A two-helix minibinder against a Zooshikella flagellar protein

An arginine stands out from the middle of this site, a long, charged side chain on a helical surface made largely of alanines, leucines and valines. The target is a flagellar basal-body/hook protein C-terminal domain-containing protein from Zooshikella, and the sequence used may be just one domain of it. The binder is a 68-residue miniprotein with two helices joined by a loop. Every structure and binding outcome here comes from prediction, and none has been measured.

Target sequence: MEVNNSLLYTGLSGMNRGRATVAEAAQDIASGTAVSEGSGDLATSIVELKEGQHLFEASAKVVNVADEMLGTLLDITA

Starting binder: SSFEKLAEYVRNIRLSRLDIAKALAEKRPDSPIGEQLEAMVKQIEADIATFEESVKKKMAKLEAAAHH

Folding the sequences together gives this model.
Amino acid sequence: MEVNNSLLYTGLSGMNRGRATVAEAAQDIASGTAVSEGSGDLATSIVELKEGQHLFEASAKVVNVADEMLGTLLDITA
Amino acid sequence: SSFEKLAEYVRNIRLSRLDIAKALAEKRPDSPIGEQLEAMVKQIEADIATFEESVKKKMAKLEAAAHH
């Protein structure tokens, strides 16, 4: 039980950090900061966007696995 | 254009994250985790609104520059 709660909070924290990373990179791209300063800054923003996306998706899988483990434990005796 | 393609890519990523967060929240609607996921959905929606505002501003700048 304690391990499953820790996984849920770890996954949620990672999803939130992934969300924030993507939001910051997206804002840089949309506001033109990265575009107006050249390709090097744009490439950095795109890398950050992809890294934030991967963190979010991996963290969402952690939440899903933790949730499935909780459901399995509840159904074991049935 | 390059900017238009990037904006669409970013929009798709943000919409995908919104769908994921909503799906997880629906699994646990009456839990503290479900409440935090609903808050994240609202934050993602706010992030999208801020993003779209910035895209509008950049498009307006591009139109003004083309007017010369």

The arginine is the target's Arg19, and it faces Arg17 on the binder's first helix and Gln43, Ile44 and Asp47 on its second. Each variant is made from the current lead, the best design so far, and compared with it. All substitutions are in the binder.

1. Leu24→Phe + Lys27→Phe, late in the first helix, is predicted to strongly disfavor binding. In the starting design, Leu24 rests against the target's Met15, Ala60 and Val63, while Lys27 hydrogen-bonds to the target's Asn64. The variant cannot be placed reliably on the target. Two rigid rings may be too bulky here, and phenylalanine cannot make the lysine's hydrogen bond.

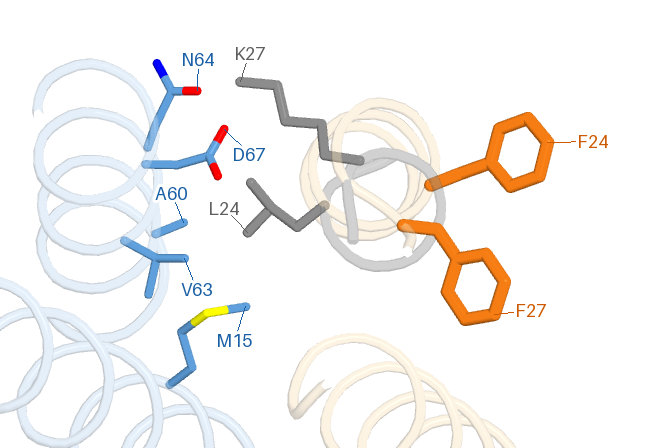
Leu24→Phe + Lys27→Phe laid onto the earlier pose near target Met15, Ala60, Val63 and Asn64, with old side chains gray, new ones orange and target residues blue. Here and below, any dashes link polar atoms that lie close in one sampled model; some don't hold up in repeat predictions, and the text doesn't count them.

2. With Arg17→Ile + Lys58→His, predicted affinity improves over the current lead. Arg17 lies against the target's Arg19, Val22 and Phe56; isoleucine keeps Val22 and Phe56 and leaves the arginine. His58 meets the target's Gly32 as the lysine did, and binder Leu6 loses target Ile46. Removing a positive charge beside Arg19 in favor of a hydrophobic side chain is the likelier benefit, though it is not tested alone. Both substitutions are carried forward.

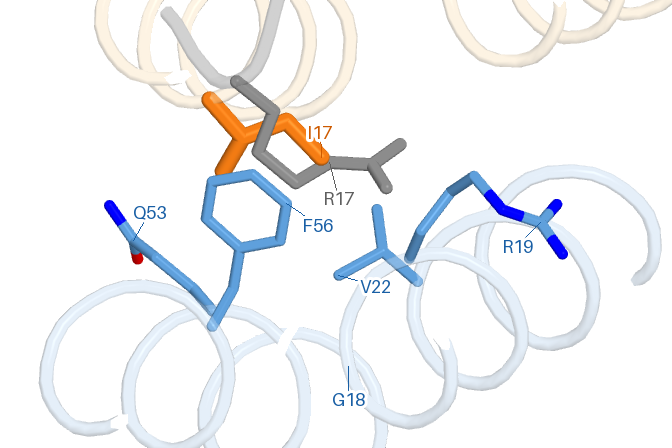
Arg17→Ile with target Arg19, Val22 and Phe56.

3. Ile20→Gln + Arg28→Leu, against the current lead, is predicted to be weaker. Ile20 packs against the target's Phe56, whereas the glutamine only grazes Phe56, Glu57 and Ala60. In the binder's loop, Leu28 still touches the target's Asp67 but cannot form the arginine's salt bridge. Two interactions fade with nothing firm in exchange, and their costs cannot be separated. The lead stands.

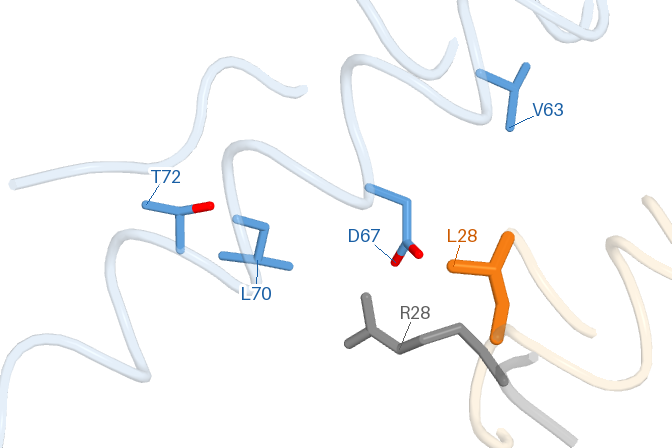
Arg28→Leu with target Val63, Asp67 and Leu70.

4. Leu37→Pro + His58→Val, both in the second helix, weighs heavily against binding in the prediction, and no dependable pose emerges. In the lead, Leu37 covers the target's Leu12 and Met15, and His58 touches its Gly32. Proline is the natural suspect: it has no backbone amide hydrogen to offer a helix, and it removes the leucine's hydrophobic reach.

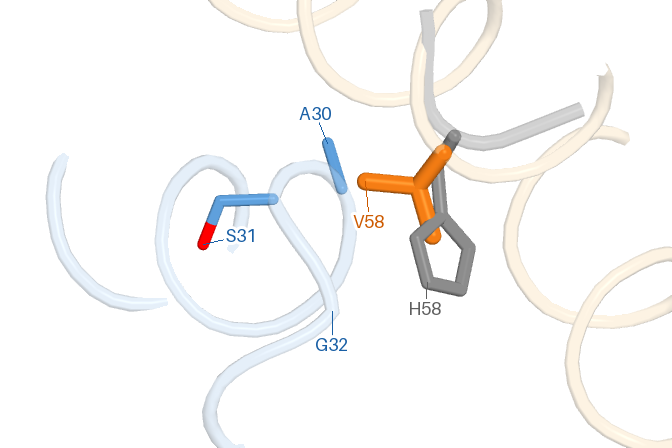
His58→Val laid onto the earlier pose beside target Ala30, Ser31 and Gly32.

5. With Ile44→Leu + Asp47→Val, predicted affinity falls far below that of the current lead. Ile44 packs against the target's Arg19 and Phe56, and Asp47 forms a salt bridge with Arg19 while touching target Ala23. The variant has no trustworthy bound position. Leucine is a modest change of shape, but valine leaves the arginine without its counter-charge, which is probably the greater loss.

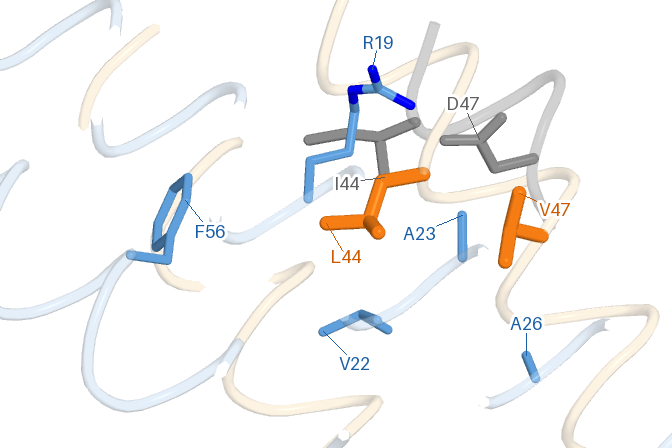
Ile44→Leu + Asp47→Val with target Arg19, Ala23 and Phe56.

6. Gln43→Asp + Asp47→Ile is modelled as much weaker than the current lead, again without a reliable pose. The substitutions remove both Gln43's packing against the target's Arg19 and Asp47's salt bridge to it. A carboxylate is still available one helical turn away, at position 43, but it does not rescue this variant. Placement of the charge may matter as much as its presence.

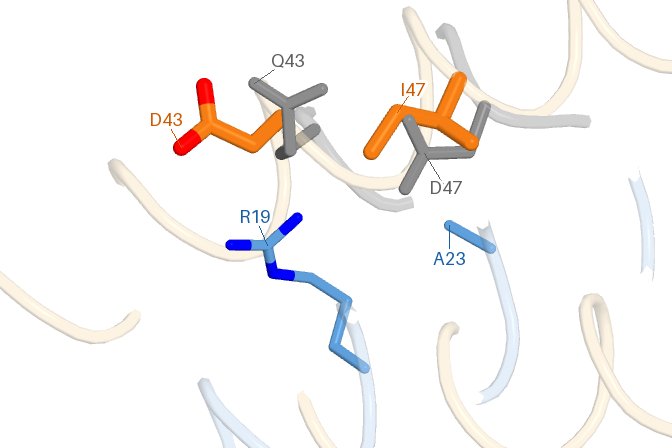
Gln43→Asp + Asp47→Ile with target Arg19 and Ala23.

7. Leu24→Asn + Phe51→His has a neutral influence on predicted binding. Leu24 contacts the target's Met15, Ala60, Val63 and Asn64; the asparagine leaves Met15 and only brushes the rest. His51 keeps target Ala26 but loses Ala30. Elsewhere, binder Leu6 and Gln36 pick up target Ile46 and Leu12, respectively, which may offset the thinner packing. Neither substitution is kept.

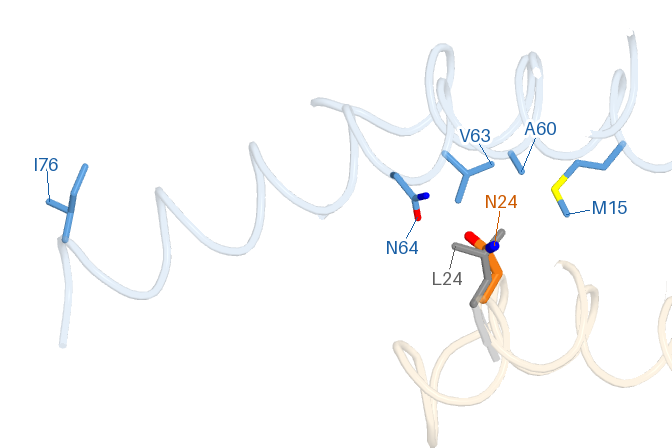
Leu24→Asn with target Met15, Ala60, Val63 and Asn64.

8. With Lys27→Ala + Leu37→Phe, computed affinity is greatly diminished. Lys27 only skims the target's Asp67 in the current lead, and alanine makes no lasting contact. Phe37 keeps the leucine's partners, target Leu12 and Met15, and reaches Val63 too, but binder Leu24 loses target Ala60. The ring may be crowding the neighboring packing, although these contacts do not readily explain so large a drop.

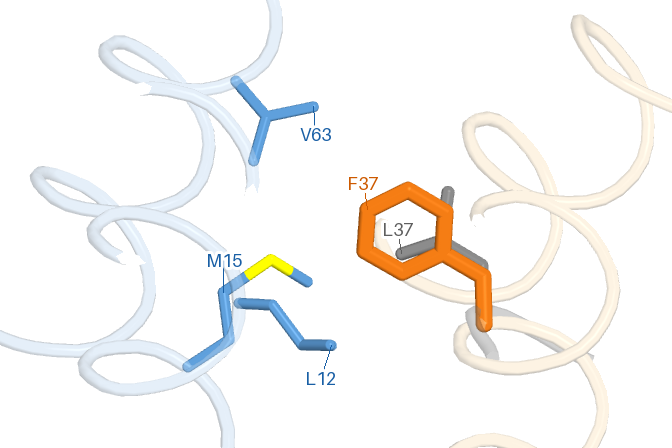
Leu37→Phe with target Leu12, Met15 and Val63.

9. Val10→Ile + Leu24→Tyr comes out weaker than the current lead in the prediction. Ile10 meets the same target residues as the valine: Ala26, Ile29 and Leu49. Tyr24 holds the target's Ala60 and Asn64 but gives up Met15 and Val63, and binder Ile17 slips off target Val22. Together with the first variant, this suggests that an aromatic ring fits poorly at position 24.

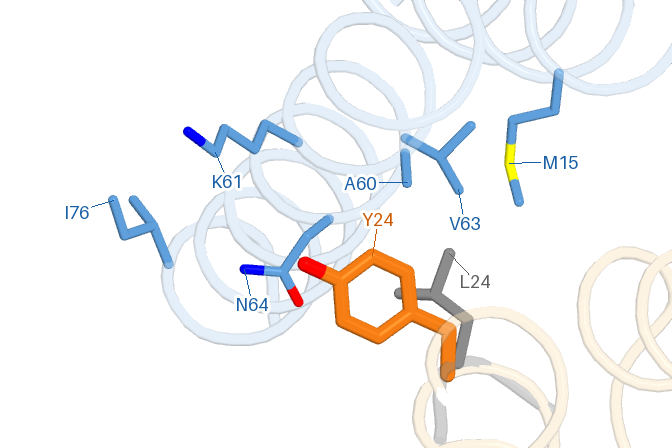
Leu24→Tyr with target Met15, Ala60, Val63 and Asn64.

10. Leu24→Met + Asp47→Tyr is expected to disfavor binding severely, and the variant finds no convincing pose. Methionine is a flexible, hydrophobic stand-in for leucine on the patch around the target's Met15 and Val63. Tyrosine is more drastic, putting a large neutral ring where a small acid paired with the target's Arg19. Suspicion falls mainly on position 47.

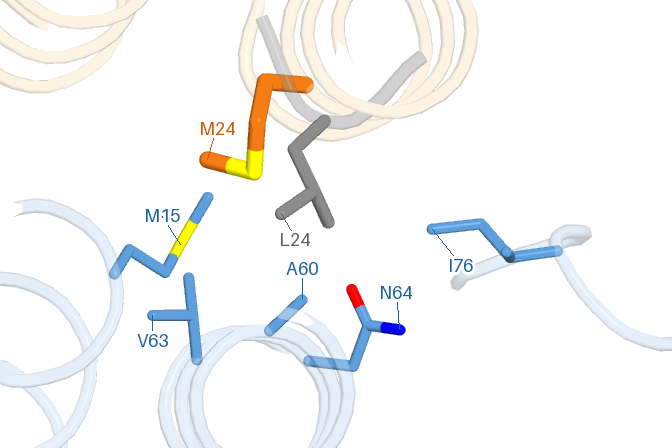
Leu24→Met laid onto the earlier pose among target Met15, Ala60, Val63 and Asn64.

11. With Phe3→Met + His58→Thr, predicted affinity is retained at about the lead's level. Met3 lies against the target's Ala30 just as the phenylalanine does. Thr58 trades the histidine's contact with target Gly32 for a hydrogen bond to the backbone of Ala30. This end of the interface seems to accept different chemistries, and the new bond brings no evident net gain. The lead is unchanged.

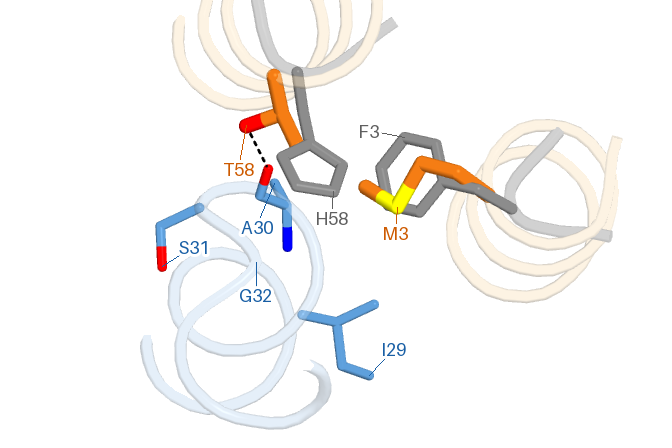
Phe3→Met + His58→Thr with target Ile29, Ala30, Ser31 and Gly32.

12. Met40→Leu + Asp47→Asn is predicted to be far weaker than the current lead. Leu40 preserves the methionine's contacts with the target's Met15, Asn16 and Phe56, and adds Arg19. Asn47 still touches target Ala23, but its link to Arg19 is a hydrogen bond instead of a salt bridge. Because asparagine is nearly the shape of aspartate, the result points to the charge itself, though the branched Leu40 could also contribute.

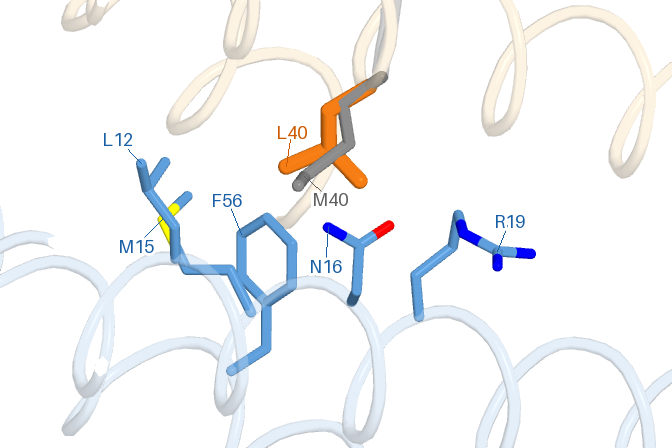
Met40→Leu with target Met15, Asn16, Arg19 and Phe56.

13. Arg14→Leu + Ile20→Gln, in the first helix, is predicted to favor binding. Arg14 lies across the target's Ala23 and Ala26, which offer nothing to its charge; leucine packs against the hydrophobic Val22 instead. Gln20 leaves the target's Phe56 and now hydrogen-bonds to Glu57. The same glutamine made no such bond in the third variant, so its value may depend on the accompanying substitution. Both are carried into the new lead.

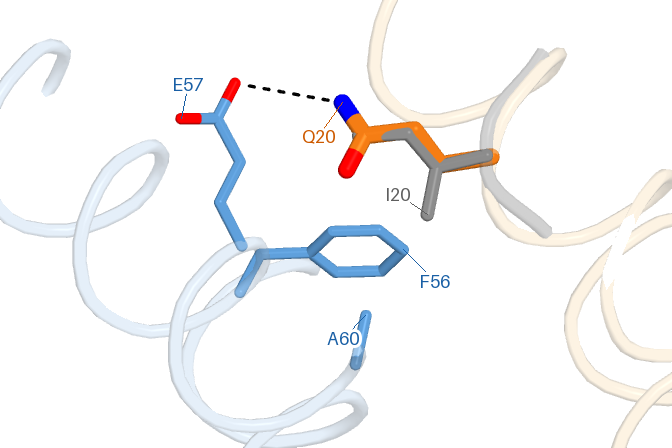
Ile20→Gln with target Phe56, Glu57 and Ala60.

14. With Tyr9→Phe + Val55→Ala, modelled affinity holds roughly level, and the lead stays. Either ring at position 9 packs against the target's Leu49, so the tyrosine hydroxyl appears dispensable. Position 55 hardly reaches the target's Ala30 as valine or alanine, leaving little to lose by trimming it.

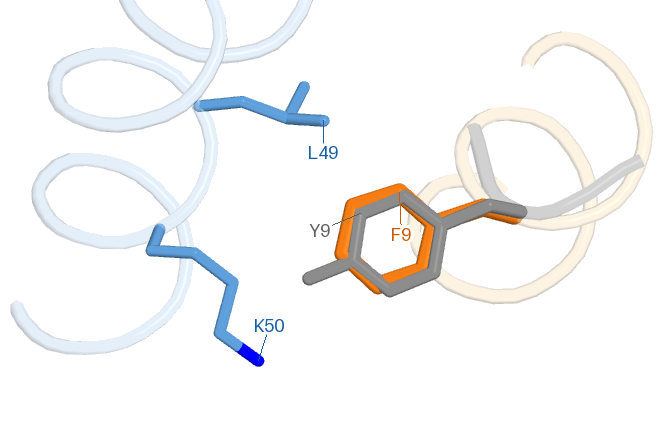
Tyr9→Phe with target Leu49 and Lys50.

15. Leu6→Ile + Tyr9→Phe is about equivalent to the current lead in predicted binding. Phe9 again keeps the target's Leu49. Leu6 touches target Ile29 and Leu42, while isoleucine, which branches closer to the backbone, holds only Leu42. That small loss of hydrophobic packing seems tolerable, but the variant offers no reason to switch.

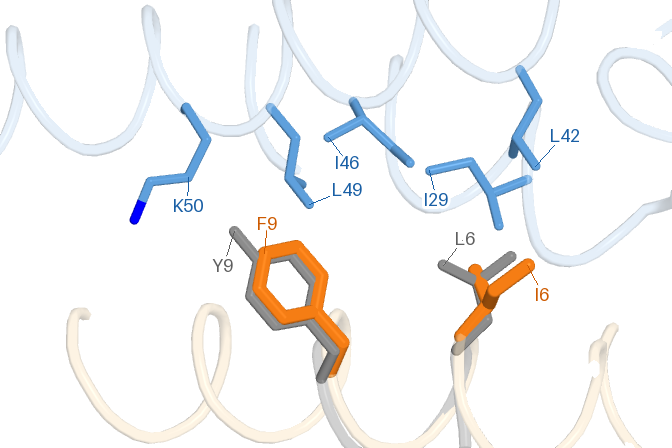
Leu6→Ile + Tyr9→Phe with target Ile29, Leu42 and Leu49.

16. Arg28→Ala + His58→Gln has little effect on predicted binding and is not adopted. Alanine gives up the salt bridge to the target's Asp67 and touches its Leu73 instead. Position 58 now makes only glancing contact with target Ala30, Ser31 and Gly32, as either histidine or glutamine. The loop's salt bridge appears expendable, perhaps because a charge pair at the rim competes with water.

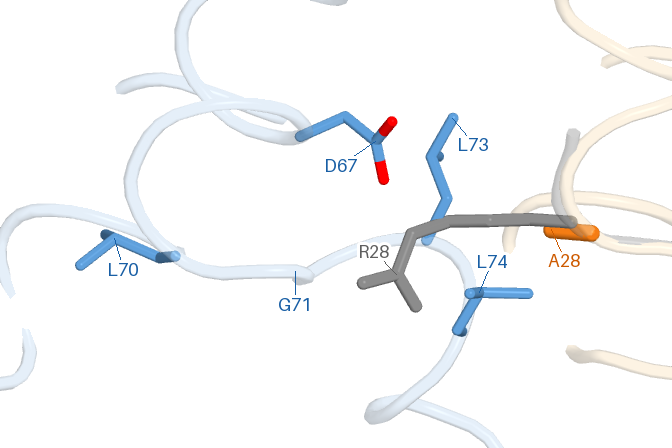
Arg28→Ala with target Asp67, Leu70 and Leu73.

17. With Arg28→Leu + Asp30→Lys, expected affinity is essentially retained, and the lead remains. Leu28 touches the target's Asp67 without a salt bridge, and binder position 30 has no persistent target contact with either charge. Binder Lys27 gains a salt bridge to target Glu68. That may compensate, and could be why Leu28 is tolerated here although it featured in the weaker third variant.

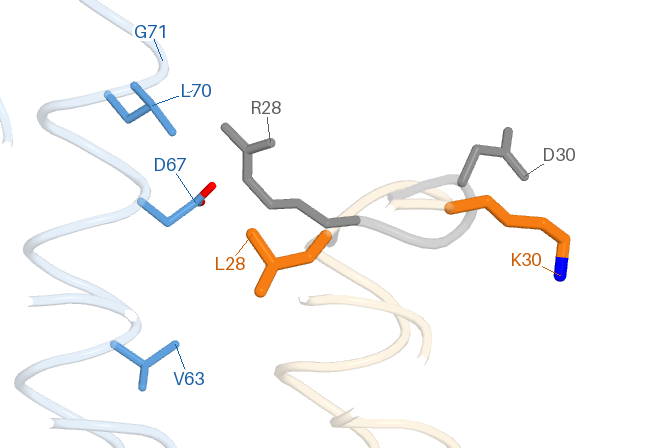
Arg28→Leu + Asp30→Lys with target Val63, Asp67 and Leu70.

18. Phe51→His + His58→Phe is computed to be on a par with the current lead. His51 keeps the target's Ala30 but loses Ala26. Phe58 packs against target Ser31 and Gly32, which the histidine only skims, and binder Thr50 gains target Gln27. The small gains and losses appear to cancel, and neither substitution is kept.

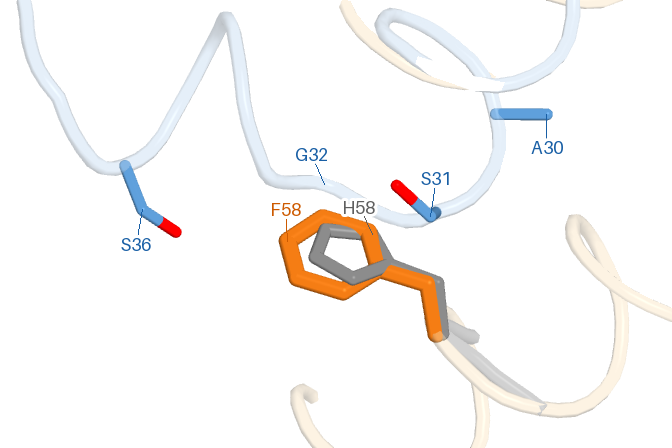
His58→Phe with target Ala30, Ser31 and Gly32.

The best design overall is the thirteenth variant, which carries Arg14→Leu + Arg17→Ile + Ile20→Gln + Lys58→His. Its predicted binding is far better than that of the starting design, and its interface is modelled with confidence.

Final binder: SSFEKLAEYVRNILLSILDQAKALAEKRPDSPIGEQLEAMVKQIEADIATFEESVKKHMAKLEAAAHH

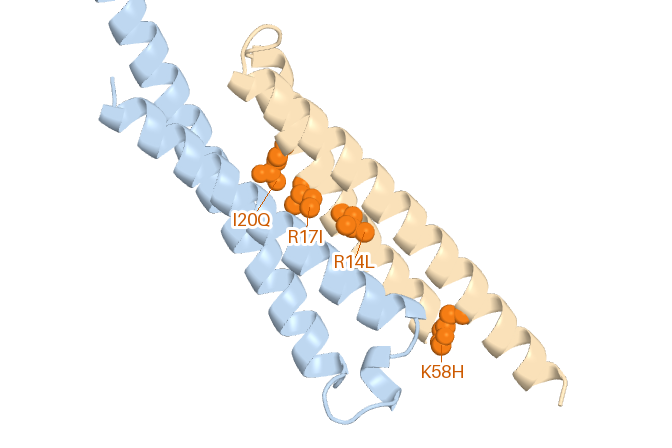
The final complex, with the target pale blue, the binder pale orange and the side chains that differ from the start shown as orange spheres.

The predictions favor, above all, a negative charge at binder position 47 facing the target's Arg19. Every variant that replaces Asp47 fares much worse, although each also carries a second substitution. Nearby, they favor aliphatic side chains over arginines at binder positions 14 and 17, against the target's Val22 and Phe56. Binder Gln20 can accompany them, offering a hydrogen bond to target Glu57.

The rest of the favored interface is mainly hydrophobic. Binder Leu24, Leu37 and Met40 gather around the target's Met15, and binder Ile44 meets Arg19 and Phe56. Farther along, binder Leu6, Tyr9, Val10 and Ile13 cover the strip formed by target Ile29, Leu42 and Leu49. Binder Ser54, never varied, hydrogen-bonds to target Gln27, and binder Lys27 to target Asn64. There is latitude at binder positions 3, 9, 28, 51, 55 and 58, where alternatives leave predicted binding about the same.

On this paired evidence, the things to avoid are a neutral residue at binder position 47, aromatic rings at 24 or 37, proline within the second helix, and positive charge beside the target's Arg19.